# Stepwise mutation of a minibinder against a Sphingobacterium UPF0173 hydrolase

Target sequence: MKYTYYGHACFEFDFDGTKVLLDPFITYNPIAKEVKAEDLAPDYIFLTHGHEDHVADMVTVQKKKNATVAAIVETANWVKNQGVHADKVIDFNLGGTLNLPFGKVKMVFAAHSNSTPDGSYGGFPVGFVFIVKGKTIYVSGDTALTMEMKLLERYQVDYAFLPIGGHYTMDAEDAVIAAQFIKCKHVVGTHFNSFPPIEIDEIAVEKLFSEADVDLTLPEIGKSYEL

Starting binder sequence: RRLTPEQRQLRRMLDFLLRDGRPALTGGEREALARGARYARNAIAGRVNAQMAIEFVSAFAERFLPPELRRAFRRVKRQ

Predicted starting complex, target first:
């Protein structure tokens, strides 16, 4: 199994031929110039929340293969209002688990805010725990450091996708603590360098994680990585 | 009722893109602009954050406008 990074919080998992895309934001992302949203063809799209920088390319990528879109109830309602056919939208809520052909997906808490691009209530912001072929992958979404991350220890998370940019989310120091709460040794950094307020010192951040004995990947846009 | 400075800036930037920028865009880029314009209008109306919408509209202009229009856009943005 592998993932490809498209910038900001946009990742595509390849679960042995099933393509699962998170938070499509490419066209308006200034650091994603080498990637075109219309070239992506996912089978599934998962949205952590309805902020524009997580959903801006949802319609474009959904229509390519008529992907199934999954989100919290209120964000999923917004997805339908964008013209995605209702039988291609799965809504669920915090603590719920989807059983899909590729594996299980549990919706978990994230400490952020959630409005849709028109300013409507989006529901809670969320993360996802993907349980696929004996691997467990946590995608936190945008979040602060939170005590609820300790609840994830029971999943034996193999990889944690955590924001490290600060300002709008937890910073790298807090993300190290998050990894320790989760008891995960493999972190993939998200939500950094896309805009000036979330630029990081990559050398300093890599040192922070190394000193805490946590393996950090700062993924390159357009590059694939093994899970 | 009255627009904030950020909302006025965003209005000028959006008006430039729709009037002067759009003719220089491809069909796919125009569709992306139409979606971004809806978001920007919601920000001008105060429904969502205007500064974030300024960043998004700026990134679009820098990515897709030809050089002469990018320079004109930057002047409108700074006004």
């Amino acid at each position: 199994m592998k993932y490809t990074y498209y910038g900001h919080a946009c990742f595509e998992f390849d679960f042995d031929g099933t393509k699962v895309l998170l938070d499509p934001f490419i066209t308006y992302n200034p650091i994603a110039k080498e990637v075109k949203a219309e070239d992506l063809a996912p089978d599934y799209i998962f949205l952590t929340h309805g902020h524009e920088d997580h959903v801006a390319d949802m319609v474009t990528v959904q229509k390519k293969k008529n992907a199934t879109v999954a989100a919290i109830v209120e964000t999923a309602n917004w997805v339908k209002n964008q013209g995605v056919h209702a039988d291609k939208v799965i809504d669920f809520n915090l603590g719920g688990t989807l059983n899909l052909p590729f594996g299980k997906v549990k919706m978990v808490f994230a400490a952020h805010s959630n409005s849709t691009p028109d300013g409507s209530y989006g529901g809670f912001p969320v993360g996802f725990v993907f349980i696929v072929k004996g691997k467990t992958i946590y995608v936190s979404g945008d979040t602060a450091l939170t005590m609820e991350m300790k609840l994830l220890e029971r999943y034996q998370v193999d990889y944690a996708f955590l924001p490290i940019g600060g300002h709008y989310t937890m910073d790298a120091e807090d993300a190290v603590i998050a990894a320790q709460f989760i008891k995960c040794k493999h972190v993939v950094g998200t939500h950094f360098n896309s805009f000036p307020p979330i630029e990081i010192d990559e050398i300093a951040v890599e040192k922070l994680f190394s000193e805490a004995d946590v393996d950090l990947t700062l993924p390159e846009i357009g590059k694939s990585y093994e899970l | 009722r009255r627009l904030t400075p950020e909302q006025r800036q965003l209005r000028r930037m959006l008006d430039f893109l729709l009037r002067d920028g759009r003719p220089a865009l491809t069909g796919g880029e125009r569709e992306a602009l139409a979606r971004g314009a809806r978001y920007a209008r919601n920000a001008i109306a105060g429904r969502v954050n205007a500064q974030m919408a300024i960043e998004f509209v700026s990134a679009f202009a820098e990515r897709f406008l030809p050089p002469e229009l990018r320079r004109a856009f930057r002047r409108v943005k700074r006004q």

The target is the UPF0173 metal-dependent hydrolase E3D81_07530 from Sphingobacterium, and the site consists mostly of loops. It presents the aromatic residues F25, Y28 and F195, the acidic residues E52, D53 and D118, and the prolines P30 and P117. The 79-residue minibinder meets this surface with its second and third helices.

Nothing here is measured in a laboratory: both the structures and the effects of mutation are computed predictions. Each step mutates the running best and is compared with it.

## Step 1: F56W

With F56W in binder helix 3, predicted affinity falls sharply. The original phenylalanine lies among target F25, Y28, E52, D53 and F195, whereas the tryptophan variant cannot be placed reliably on the target. The larger indole may not fit the space between these residues. The starting design remains the running best.

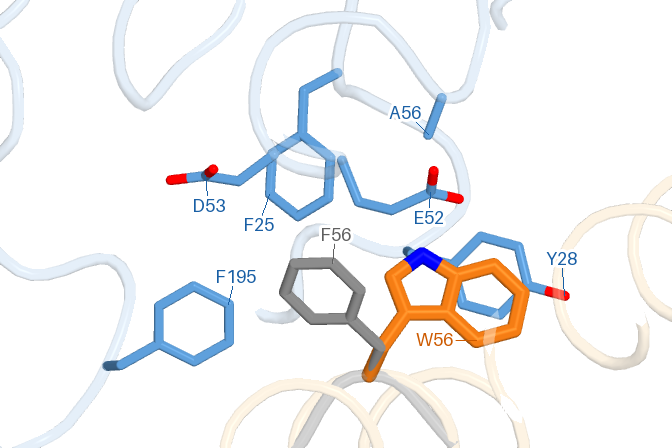
F56W, with the variant laid onto the earlier design's pose, showing the old side chain in gray, the new one in orange, and target residues including F25, Y28, E52, D53 and F195 in blue. In every panel, a dashed line is a polar contact in that particular model; only those that persist from model to model count as bonds in the text.

## Step 2: Y39F

Y39F, in helix 2, scores far below the running best and is dropped. Both rings rest against target E52 and P117, and the variant even adds a backbone hydrogen bond from binder G36 to target Y28. The contacts therefore do not explain the loss, although the missing hydroxyl may suit the polar surroundings of E52.

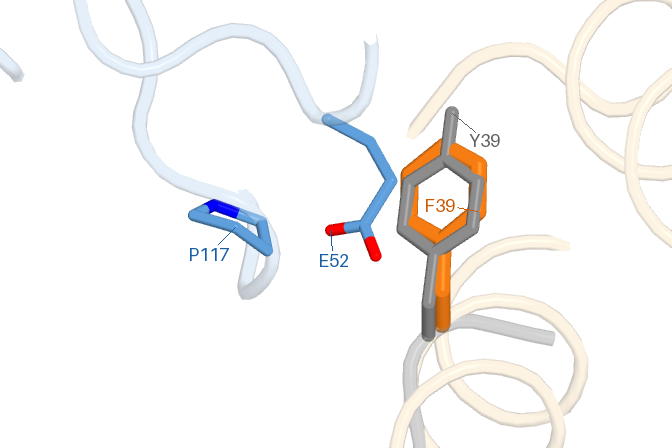
Y39F beside target E52 and P117.

## Step 3: F60I

The helix 3 mutation F60I is expected to reduce affinity greatly, and it is not kept. Binder F60 lies against target Y28, and with isoleucine no dependable binding arrangement emerges. A shorter, branched side chain probably cannot reproduce the contact between the aromatic rings.

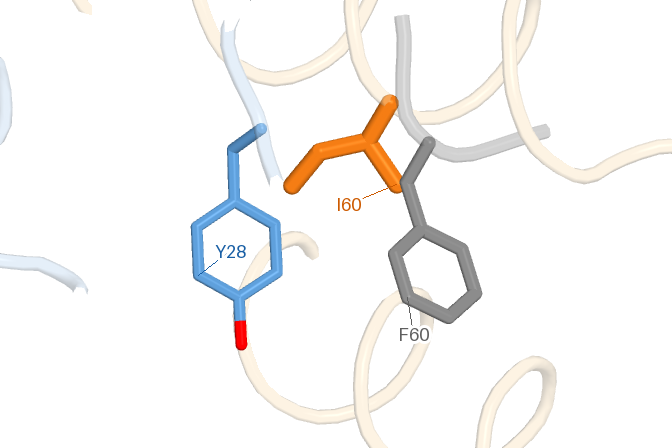
F60I beside target Y28.

## Step 4: Y39R

The Y39R variant is predicted to bind far worse, so tyrosine stays. Its position on the target is uncertain, leaving no new contacts to compare with those of tyrosine at target E52 and P117. Arginine could in principle pair with the glutamate, but a flexible, charged chain appears to be a poor substitute for the phenol ring here.

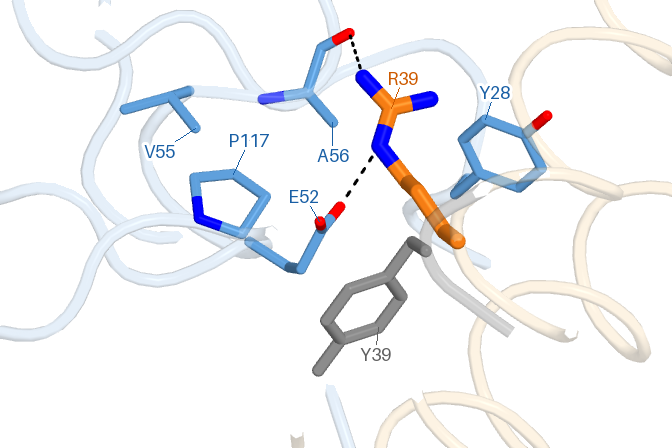
Y39R with target Y28, E52, V55, A56 and P117.

## Step 5: R47S and F56S

Together, R47S in a binder loop and F56S in helix 3 underperform badly in silico, and both are discarded. R47 only grazes target D118 and G119, while F56 sits at the center of the interface; the double mutant has no trustworthy placement. Replacing the phenyl ring with a small polar group is the likelier cause, but the two effects are not separated.

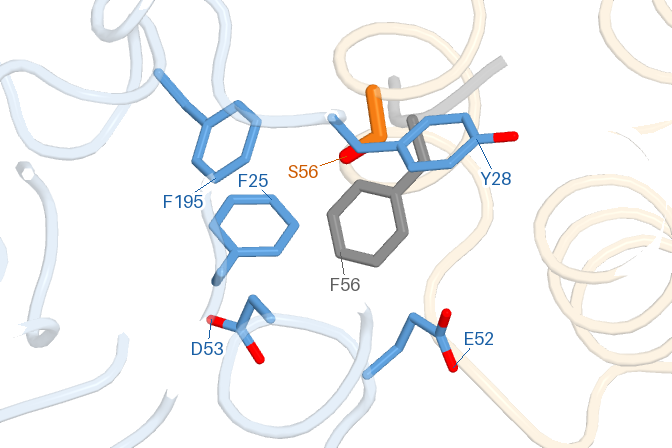
F56S among target F25, Y28, E52, D53 and F195.

## Step 6: L33A

Predicted affinity falls with L33A in helix 2, and leucine is retained. Either side chain makes only glancing contact with target Y28, and the variant gains a backbone hydrogen bond between binder G36 and that tyrosine. The interface offers no clear explanation; leucine may instead support the binder's own fold.

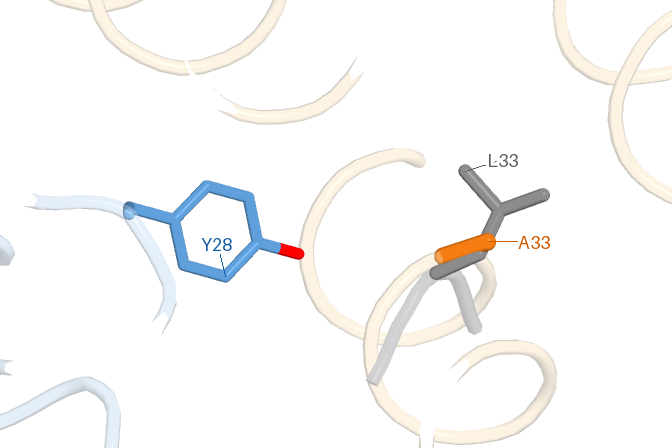
L33A near target Y28.

## Step 7: V48H

The loop mutation V48H scores far below the running best and is set aside. Valine skims the target loop from T116 to G119, whereas histidine presses against P117 and hydrogen bonds to its backbone. Binder N42 also gains a hydrogen bond to that backbone, but it loses contact with target D118, and binder Y39 comes away from P117. The bulkier residue seems to make its new bond at the expense of its neighbors' packing.

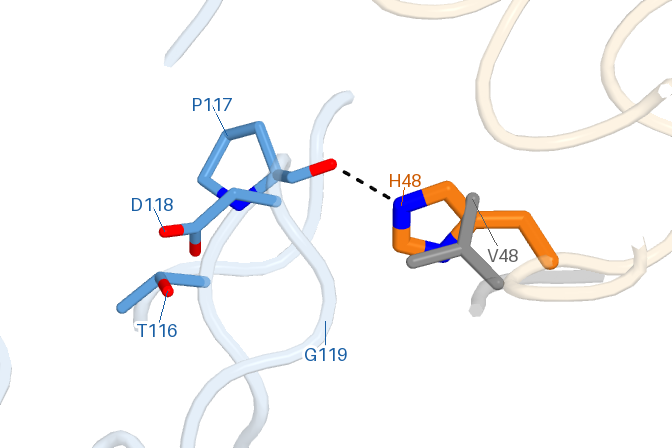
V48H with target T116, P117, D118 and G119.

## Step 8: G27P and G36L

G27P and G36L, both in helix 2, are together expected to enhance affinity, and the double mutant becomes the running best. Binder position 27 has no persistent target contact before or after. At position 36, leucine lies against target Y28, which glycine hardly reaches, although the backbone hydrogen bond from binder A32 to Y28 is lost.

Leucine plausibly buries more of the tyrosine ring, and replacing the glycines may also stiffen the binder. Neither mutation is tested alone, so neither can take the credit.

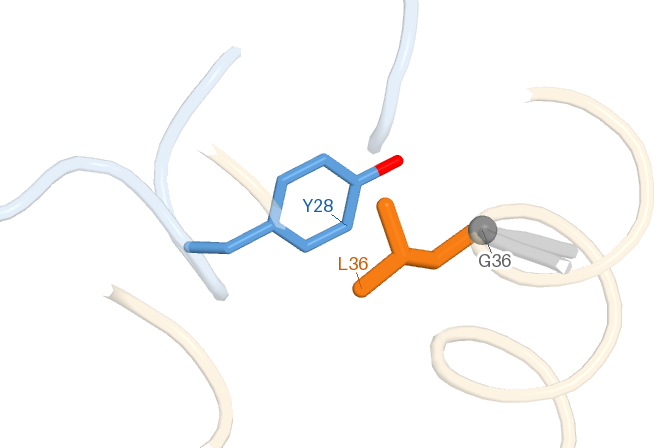
G36L beside target Y28.

## Step 9: E55Y

Predicted affinity rises with E55Y in helix 3, which is carried forward. Glutamate contacts target F195, while tyrosine extends across F195, P196 and P197. Aromatic rings pack well against both phenylalanine and proline, so tyrosine probably matches this nonpolar patch better than a carboxylate does.

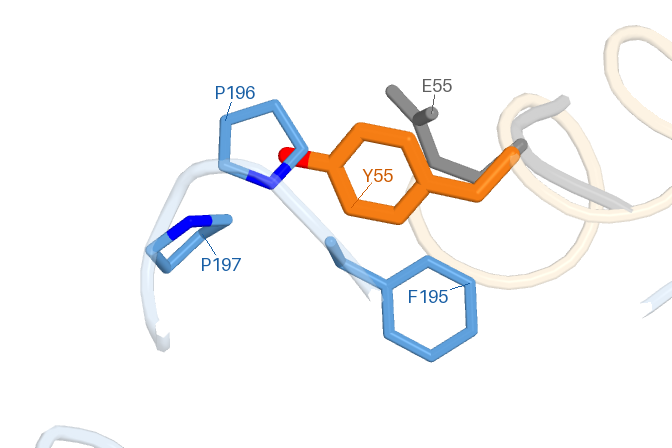
E55Y with target F195, P196 and P197.

## Step 10: F56N

F56N underperforms the running best in silico and is not adopted. Asparagine keeps the contact with target Y28 but gives up F25, E52, D53 and F195. Nearby, binder Y55 gains target Y168, and binder M52 loses F195. A short polar side chain likely leaves this partly aromatic pocket underfilled.

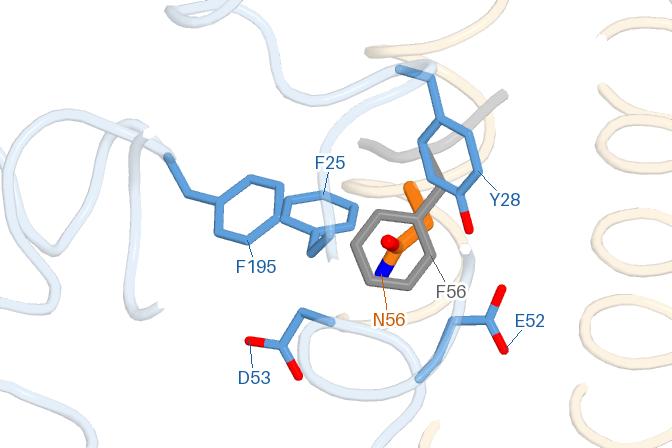
F56N among target F25, Y28, E52, D53 and F195.

## Step 11: F56V and R63H

The variant carrying F56V and R63H, both in helix 3, is predicted to bind worse, leaving the running best unchanged. Valine still touches target F25 and Y28 but falls short of E52, D53 and F195. Binder R63 hydrogen bonds to the target backbone at I26, T27, A32, K33 and V35; histidine makes none of these bonds and keeps only the packing against K33.

Binder A32 regains its backbone hydrogen bond to target Y28, evidently without making up the difference. Both shortened side chains lose contacts, and either or both may be responsible.

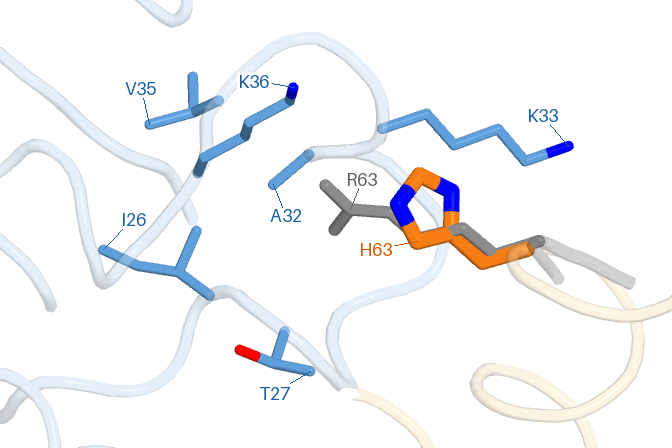
R63H with target I26, T27, A32, K33, V35 and K36.

## Step 12: V48T

V48T leaves predicted affinity essentially unchanged, and the running best keeps valine. Threonine settles against target D118, in the loop that valine only brushes. The two side chains are similar in size and branching, which may be why threonine is tolerated where histidine is not. The added contact brings no evident benefit.

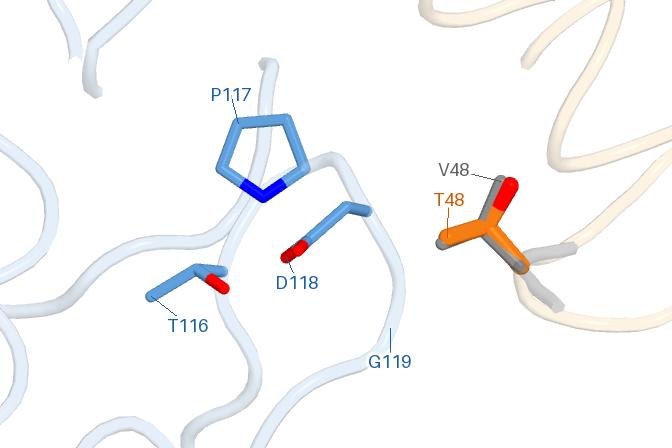
V48T with target T116, P117, D118 and G119.

## Step 13: F56M

F56M scores above the running best and takes its place. Methionine retains target F25, Y28 and E52 while releasing D53 and F195. Binder M52 now contacts target D53 and leaves Y168, and the backbone hydrogen bond from binder A32 to target Y28 returns.

Methionine is long and nonpolar but also flexible, so it may fill the pocket while letting the surrounding residues settle. This reading fits the other variants at position 56, where tryptophan appears too bulky and serine, asparagine and valine too short or too polar.

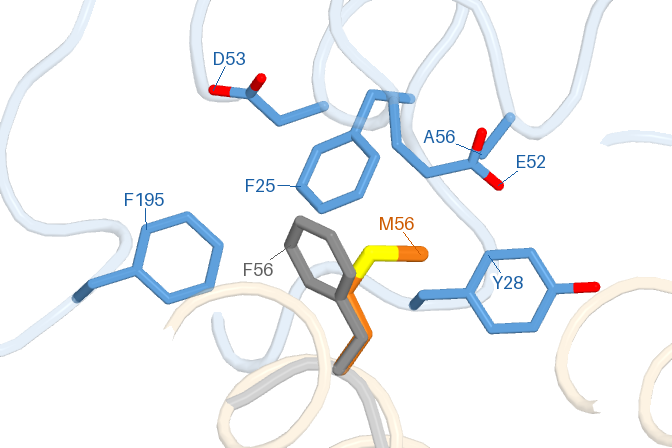
F56M among target F25, Y28, E52, D53, A56 and F195.

## Step 14: Y39F and R63L

Combining Y39F in helix 2 with R63L in helix 3 is expected to reduce affinity, and neither is kept. Phenylalanine again preserves the contacts with target E52 and P117. Leucine rests on target P30 and K33 but cannot donate the hydrogen bonds that arginine makes to the backbone of that loop, and binder A59 loses contact with target Y28.

The missing hydrogen bonds are a plausible cost. However, Y39F alone is unfavorable in step 2, so the decline cannot be assigned to R63L.

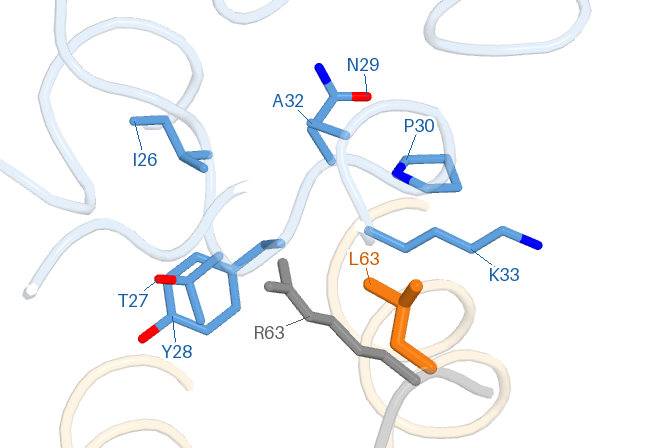
R63L with target I26, T27, Y28, N29, P30, A32 and K33.

## Step 15: A59G

With A59G in helix 3, predicted affinity falls, and alanine stays. Its methyl group fits against target Y28 and P30, which glycine scarcely reaches. Binder R63 gains packing with target T27 and P30 but loses its hydrogen bond to the K33 backbone, and binder N42 parts from target D118. Glycine probably leaves a small gap and may also loosen the helix.

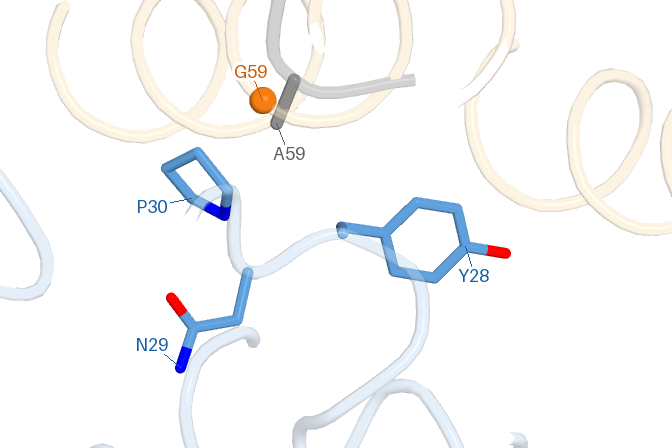
A59G with target Y28, N29 and P30.

## The design with G27P, G36L, E55Y and F56M

The overall best is the design from step 13, which carries G27P, G36L, E55Y and F56M. It is predicted to bind far better than the starting design, and its interface is modelled with confidence.

Final binder sequence: RRLTPEQRQLRRMLDFLLRDGRPALTPGEREALARLARYARNAIAGRVNAQMAIYMVSAFAERFLPPELRRAFRRVKRQ

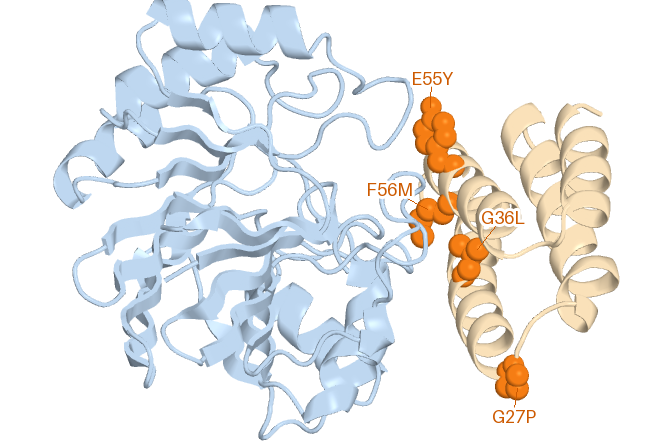
The whole final complex, with the target in pale blue, the binder in pale orange, and the side chains that differ from the start as orange spheres.

## What the target wants from a binder

The predictions favor nonpolar packing around target Y28, supplied by binder L36, M56, A59 and F60 and accompanied by a backbone hydrogen bond from binder A32. Among the residues tried, position 56 does best with a long, flexible hydrophobic chain, position 59 with a methyl group and position 60 with an aromatic ring. Leucine at 36 is favored as part of a pair with proline at 27.

They also favor a tyrosine at binder position 55, covering target F195, P196 and P197, and another at 39, against target E52 and P117. Arginine at binder position 63 appears well suited to the exposed backbone of the target loop from I26 to V35, although its replacements are tested only alongside other mutations.

The changes to avoid, by the same predictions, are very bulky or short side chains at binder position 56, phenylalanine or arginine at 39, and smaller residues at 33, 59 and 60. Position 48 accepts compact valine or threonine, whereas histidine is strongly disfavored despite its added hydrogen bond to the target.